# Designing a nanobody against ribosomal protein eS24

The target is the archaeal small ribosomal subunit protein eS24.

Target sequence: MELEIKENNDNPLLQRKEIKLVINHENDSTPKRNQVIRDLSEQLKAKKELIIIDHLKNKYGKTETQGYAKVYSNIEALKAIETKPSMARHANLASEPKQTKKPAEEKPKEEAK

Starting nanobody, numbered sequentially along the chain: EVQLVESGGGLVQPGGSLRLSCAASGVTSDNNVMGWFRQAPGKGREFVATHLRVNGYERTNYADSVKGRFTISRDNAGNSVYLQMNSLRAEDTAVYYCLFFIFLDAGGNRYRTYWGQGTQVTVSS

Everything said here about structure and binding comes from computed predictions, not measurements.

## Contacts from CDR3 and CDR2

Incorporating the edit of glycine 108 to glutamate, in the binder's CDR3, is predicted to reduce affinity. In the template, meaning the best design so far, the backbone of Gly108 hydrogen bonds to the target's Arg16. The variant has no reliable pose, so its contacts cannot explain the result. The loop may need glycine's small size or flexibility. Gly108 stays.

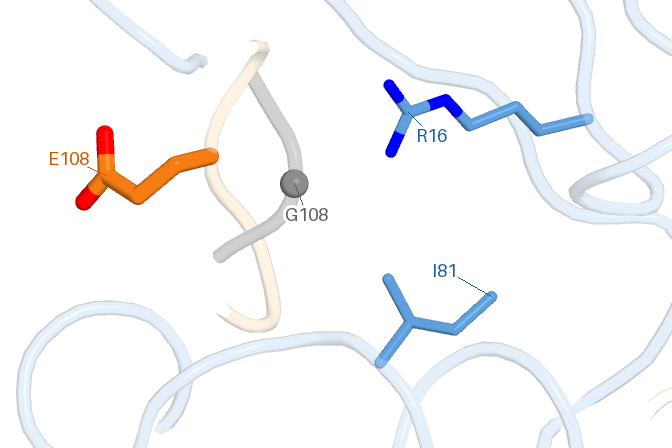
Glycine 108 to glutamate near the target's Arg16 and Ile81, with the old side chain gray, the new one orange and target residues blue. Each close-up shows one of several predicted models, with close polar atoms joined by dashes; only those that persist from model to model count as bonds in the text.

Changing tyrosine 57 to glycine, within CDR2, has a roughly neutral influence on predicted binding. The tyrosine rests against the target's Lys79 and Ala80, whereas glycine makes no lasting contact. Since a whole ring can go at little cost, this packing seems to contribute little. The template keeps Tyr57.

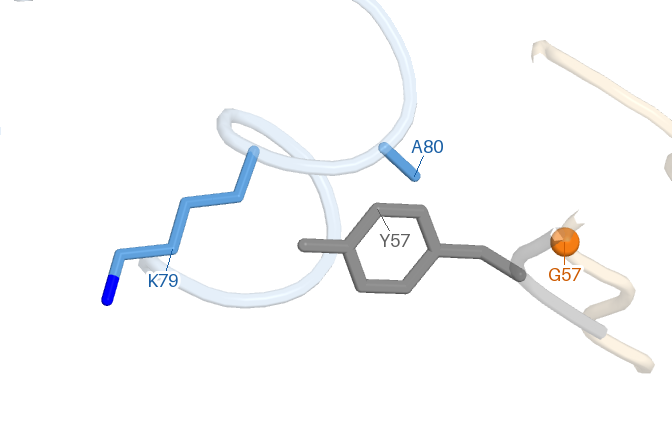
Tyrosine 57 to glycine, with the target's Lys79 and Ala80.

What tyrosine 111 to lysine produces, in CDR3, is weaker predicted binding. Tyr111 hydrogen bonds to the target's Asn11 and Glu18 and lies against Glu18. Lysine gives up these contacts, leans on the target's Leu14 and brings its positive charge close to the target's Arg16. Lost hydrogen bonds and repulsion are both plausible causes, and the edit is dropped.

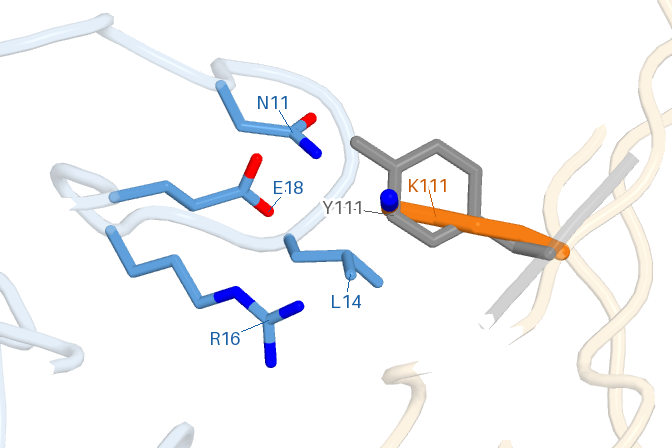
Tyrosine 111 to lysine, with the target's Asn11, Leu14, Arg16 and Glu18.

The phenylalanine 101 to glutamate variant looks, in the predictions, like a worse binder than the template. In CDR3, Phe101 packs against the target's Leu13 and Leu14, while glutamate reaches only Leu13. A carboxylate is costly to shield from water, so it probably suits this nonpolar patch poorly. The template is unchanged.

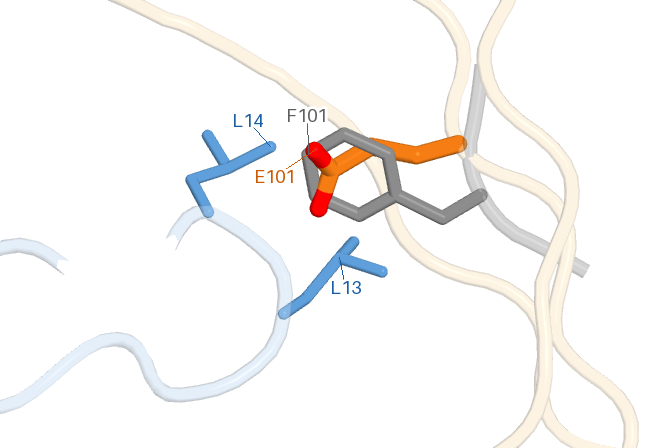
Phenylalanine 101 to glutamate, with the target's Leu13 and Leu14.

The edit of phenylalanine 101 to isoleucine boosts predicted affinity for the target. Isoleucine keeps the contacts with both leucines. In addition, the binder's Val33 now meets Leu13 and Leu14, and its Phe37 meets the target's Pro12. A smaller side chain that is still hydrophobic apparently lets its neighbors close in. This variant becomes the template.

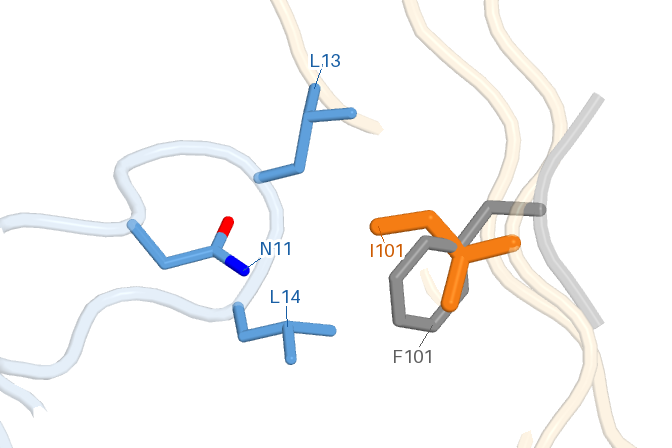
Phenylalanine 101 to isoleucine, with the target's Asn11, Leu13 and Leu14.

Incorporating tyrosine 111 to histidine is expected to reduce affinity. In the current template, Tyr111 also touches the target's Leu14. Histidine preserves that contact and the hydrogen bond to Glu18, but loses the bond to Asn11 and the packing against Glu18. A ring alone is evidently not enough, and tyrosine's longer reach may matter. Tyr111 remains.

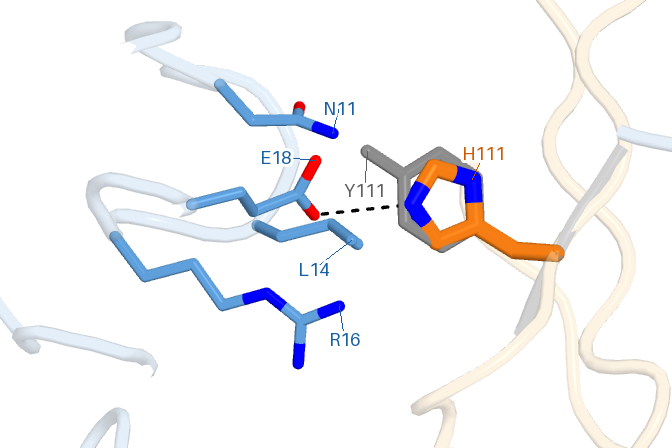
Tyrosine 111 to histidine, with the old binder laid onto the new pose and the target's Asn11, Leu14, Arg16 and Glu18 drawn.

## CDR2 beside the target's Ala80 to Thr83

Changing asparagine 55 to arginine, within CDR2, favors binding in the model. Asparagine only grazes the target's Ala80. Arginine extends to hydrogen bond with the backbone of Ile81 and Glu82 and lies against Thr83, where a target helix gives way to a loop. Its long chain and hydrogen bond donors seem well matched to exposed backbone carbonyls. Arg55 joins the template.

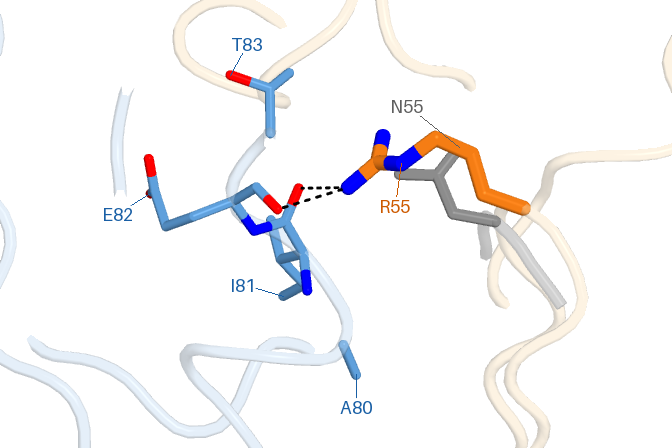
Asparagine 55 to arginine, with the target's Ala80, Ile81, Glu82 and Thr83.

What arginine 55 to isoleucine produces is weaker computed binding. Isoleucine is shorter, has no side-chain donors and holds no steady contact with the target. The bonds to Ile81 and Glu82 vanish along with the Thr83 packing, which supports the idea that this position needs a long, polar side chain. Arg55 is retained.

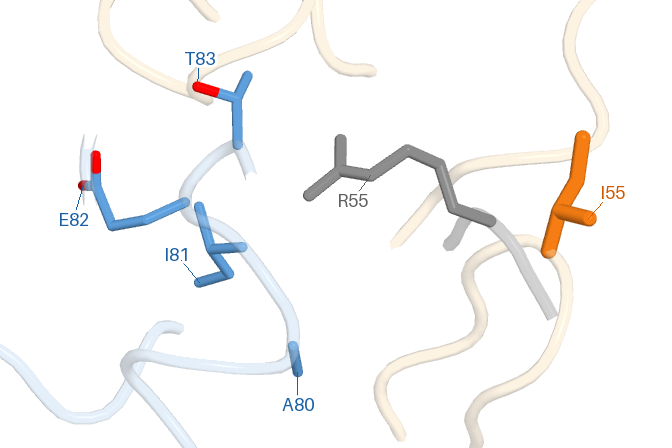
Arginine 55 to isoleucine, with the target's Ala80, Ile81, Glu82 and Thr83.

## CDR3 beside the target's strands

The glycine 108 to glutamine variant looks like a worse binder than the template when modelled. The backbone bond to the target's Arg16 survives, and glutamine touches the target's Ile81, but the binder's Phe103 loses its own contact with Ile81. Since neutral glutamine and charged glutamate both fall short, the likely problem is having a sizable side chain here. Glycine stays.

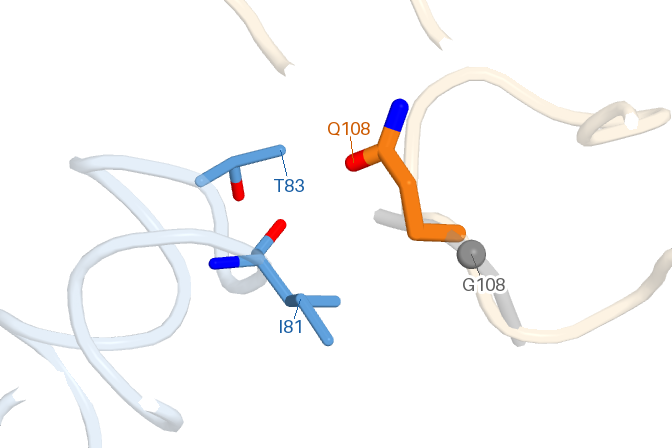
Glycine 108 to glutamine, with the target's Ile81 and Thr83.

The edit of tyrosine 111 to arginine severely compromises predicted affinity. Arginine still touches the target's Leu14 and forms a salt bridge with Glu18, but it loses the Asn11 bond and sits near the like-charged Arg16. Although some contacts appear elsewhere, the binder's Val33 leaves Leu13 and Leu14, and its Phe37 leaves Pro12. A salt bridge seemingly cannot pay for all this. Lysine, histidine and arginine all lose the bond to Asn11, which suggests that it matters. The template keeps tyrosine.

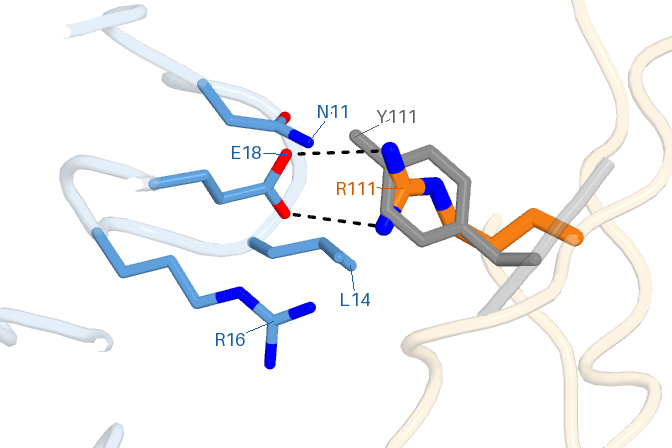
Tyrosine 111 to arginine, with the target's Asn11, Leu14, Arg16 and Glu18.

## The Leu13 patch and its surroundings

Incorporating threonine 50 to valine, in CDR2, is predicted to reduce affinity. Thr50 packs against the target's Leu13 and, in this template, hydrogen bonds to its backbone. Valine has nearly the same shape but a methyl in place of the hydroxyl, so only the packing persists. The likely cost is a hydrogen bond lost with nothing to replace it. Thr50 stays.

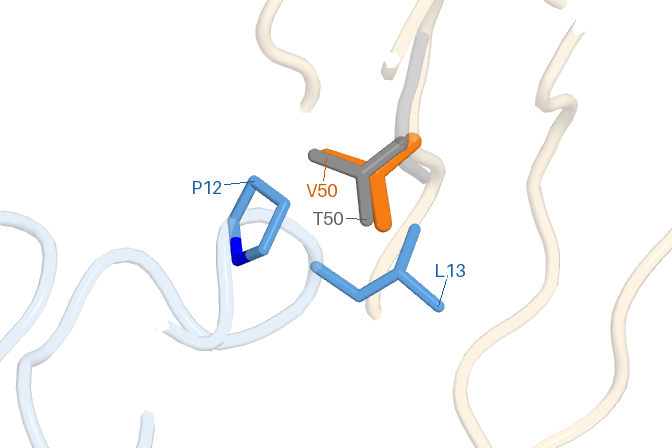
Threonine 50 to valine, with the target's Pro12 and Leu13.

Changing asparagine 109 to serine, within CDR3, favors predicted binding. Both residues hydrogen bond to the target's Asp54 and Lys70. Serine gives up packing against Asp54 but adds a backbone hydrogen bond with the target's Tyr68. The shorter side chain may let the loop settle closer to these strands while still satisfying their charged groups. Ser109 is carried forward in the template.

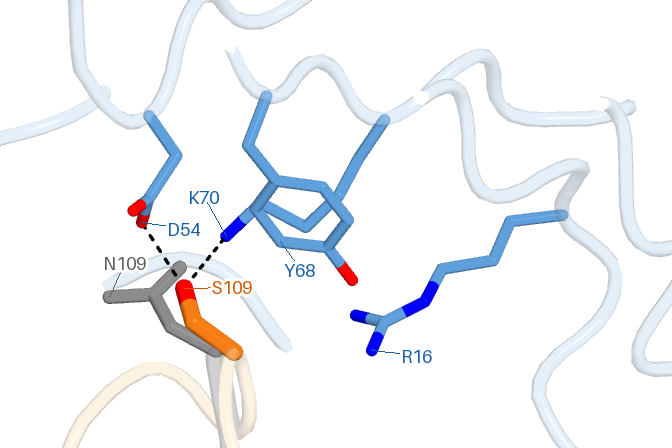
Asparagine 109 to serine, with the target's Arg16, Asp54, Tyr68 and Lys70.

What leucine 99 to glutamate produces, at the base of CDR3, is essentially unaltered binding in the model. Both side chains touch the target's Leu13. Glutamate is tolerated here, unlike at position 101, perhaps because its carbon stem makes the contact while its charge stays accessible to water. The template retains Leu99.

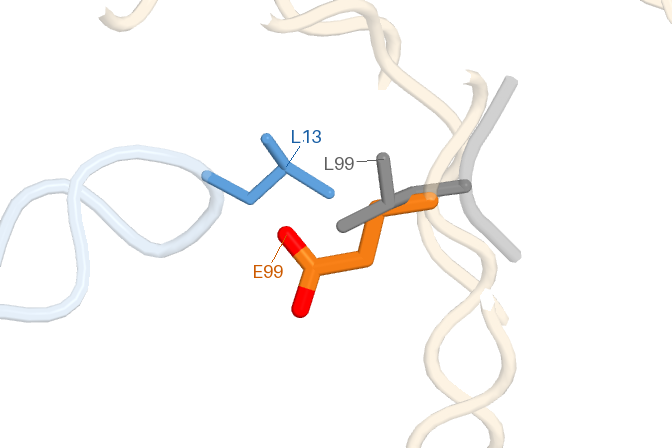
Leucine 99 to glutamate, with the target's Leu13.

The threonine 50 to phenylalanine variant looks like neither a better nor a worse binder than the template in the predictions. Phenylalanine loses the backbone bond but packs against the target's Gln15 as well as Leu13. Meanwhile, the binder's Val33 loses Leu14 and its Asn61 loses Gln15. The broad ring may compensate for the missing hydroxyl in a way that valine cannot. With no net gain, Thr50 remains.

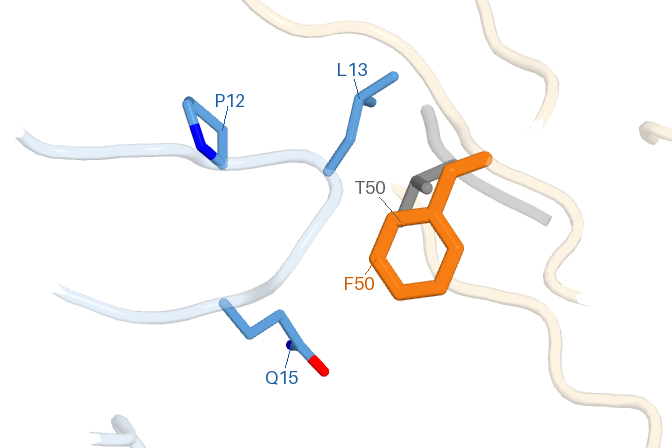
Threonine 50 to phenylalanine, with the target's Pro12, Leu13 and Gln15.

The edit of asparagine 31 to aspartate, in CDR1, leaves predicted affinity about the same. Neither residue stays in contact with the target, so the new charge probably has little to act on. A backbone hydrogen bond appears between the binder's Gly107 and the target's Lys70, without evident benefit. The edit is not kept.

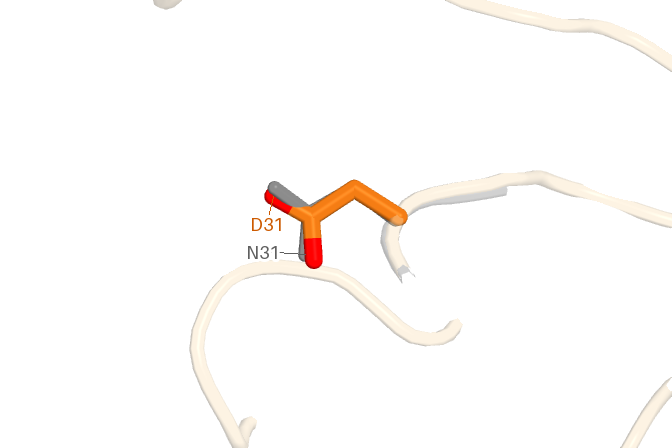
Asparagine 31 to aspartate, with no target residue close enough to be drawn.

Incorporating leucine 99 to phenylalanine is not expected to alter affinity appreciably. The ring touches the target's Leu13 as leucine does, and the bond from Gly107 to Lys70 appears again. However, the binder's Val33 loses both target leucines and its Phe37 loses Leu13. The contacts do not explain why this costs so little, but position 99 appears permissive. Leu99 stays.

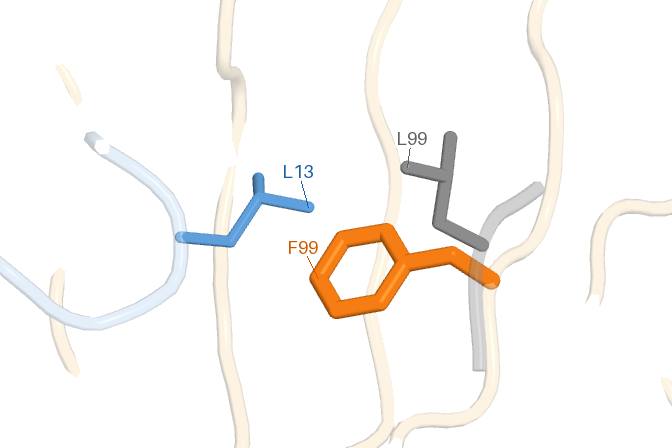
Leucine 99 to phenylalanine, with the target's Leu13.

Changing phenylalanine 103 to leucine, within CDR3, disfavors binding in the model. The ring spans the target's Leu14 and Ile81, whereas leucine only brushes Leu14. The binder's Arg59 also slips off the target's Ala77, and the Gly107 bond to Lys70 appears without making up the difference. Leucine is hydrophobic but seems too small to bridge the two surfaces. Phe103 is retained.

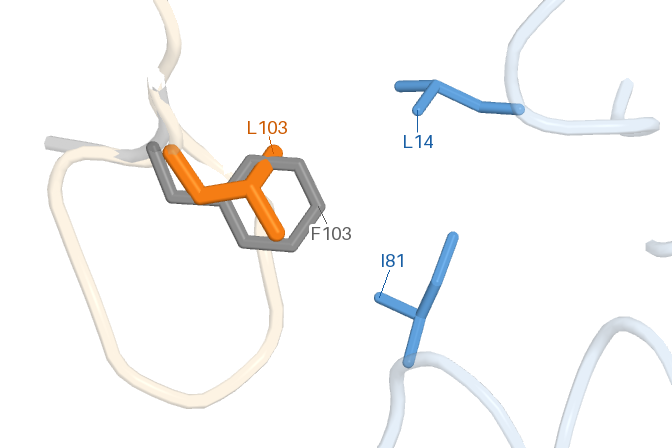
Phenylalanine 103 to leucine, with the target's Leu14 and Ile81.

## What eS24 wants from a binder

The best design combines phenylalanine 101 to isoleucine, asparagine 55 to arginine and asparagine 109 to serine. It is predicted to bind far better than the starting nanobody, with a confidently modelled interface.

Final sequence: EVQLVESGGGLVQPGGSLRLSCAASGVTSDNNVMGWFRQAPGKGREFVATHLRVRGYERTNYADSVKGRFTISRDNAGNSVYLQMNSLRAEDTAVYYCLFIIFLDAGGSRYRTYWGQGTQVTVSS

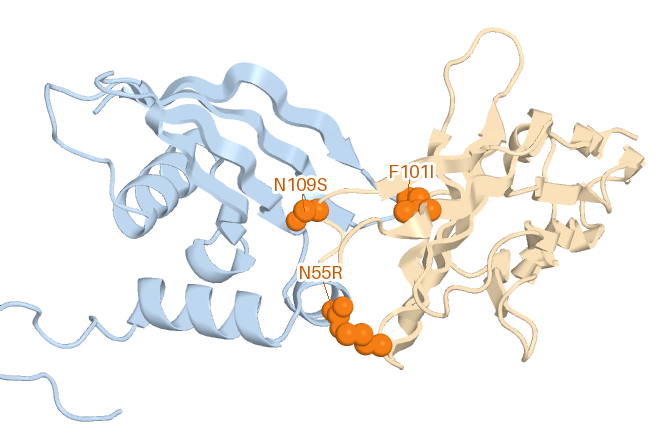
The final complex, with the target pale blue, the binder pale orange and the side chains that differ from the start as orange spheres.

The predictions favor close, mostly nonpolar packing around the target's Pro12, Leu13 and Leu14, supplied by the binder's Val33, Phe37, Phe47, Thr50, Leu99, Ile101 and Phe103. Position 101 does best with a compact hydrophobic side chain, and position 103 with a ring that also reaches the target's Ile81. Position 50 takes either a hydroxyl for the Leu13 backbone or a ring that extends to Gln15.

Around this core, they favor well-placed hydrogen bonds: from the binder's long Arg55 to the target's Ile81 and Glu82 backbone, from the small Ser109 to Asp54, Tyr68 and Lys70, and from Tyr111 to both Asn11 and Glu18. Gly108 bonds to the target's Arg16 through its backbone and is best left as glycine. The binder's Arg59 also bonds to the target's Gln15 and Asn74, although no variant tests it.

Binder positions 31, 57 and 99 tolerate the edits tried. The predictions argue against valine at 50, a short nonpolar residue at 55, a negative charge at 101, a smaller side chain at 103, added bulk at 108, and replacing Tyr111, whether with histidine or with a positive charge beside the target's Arg16.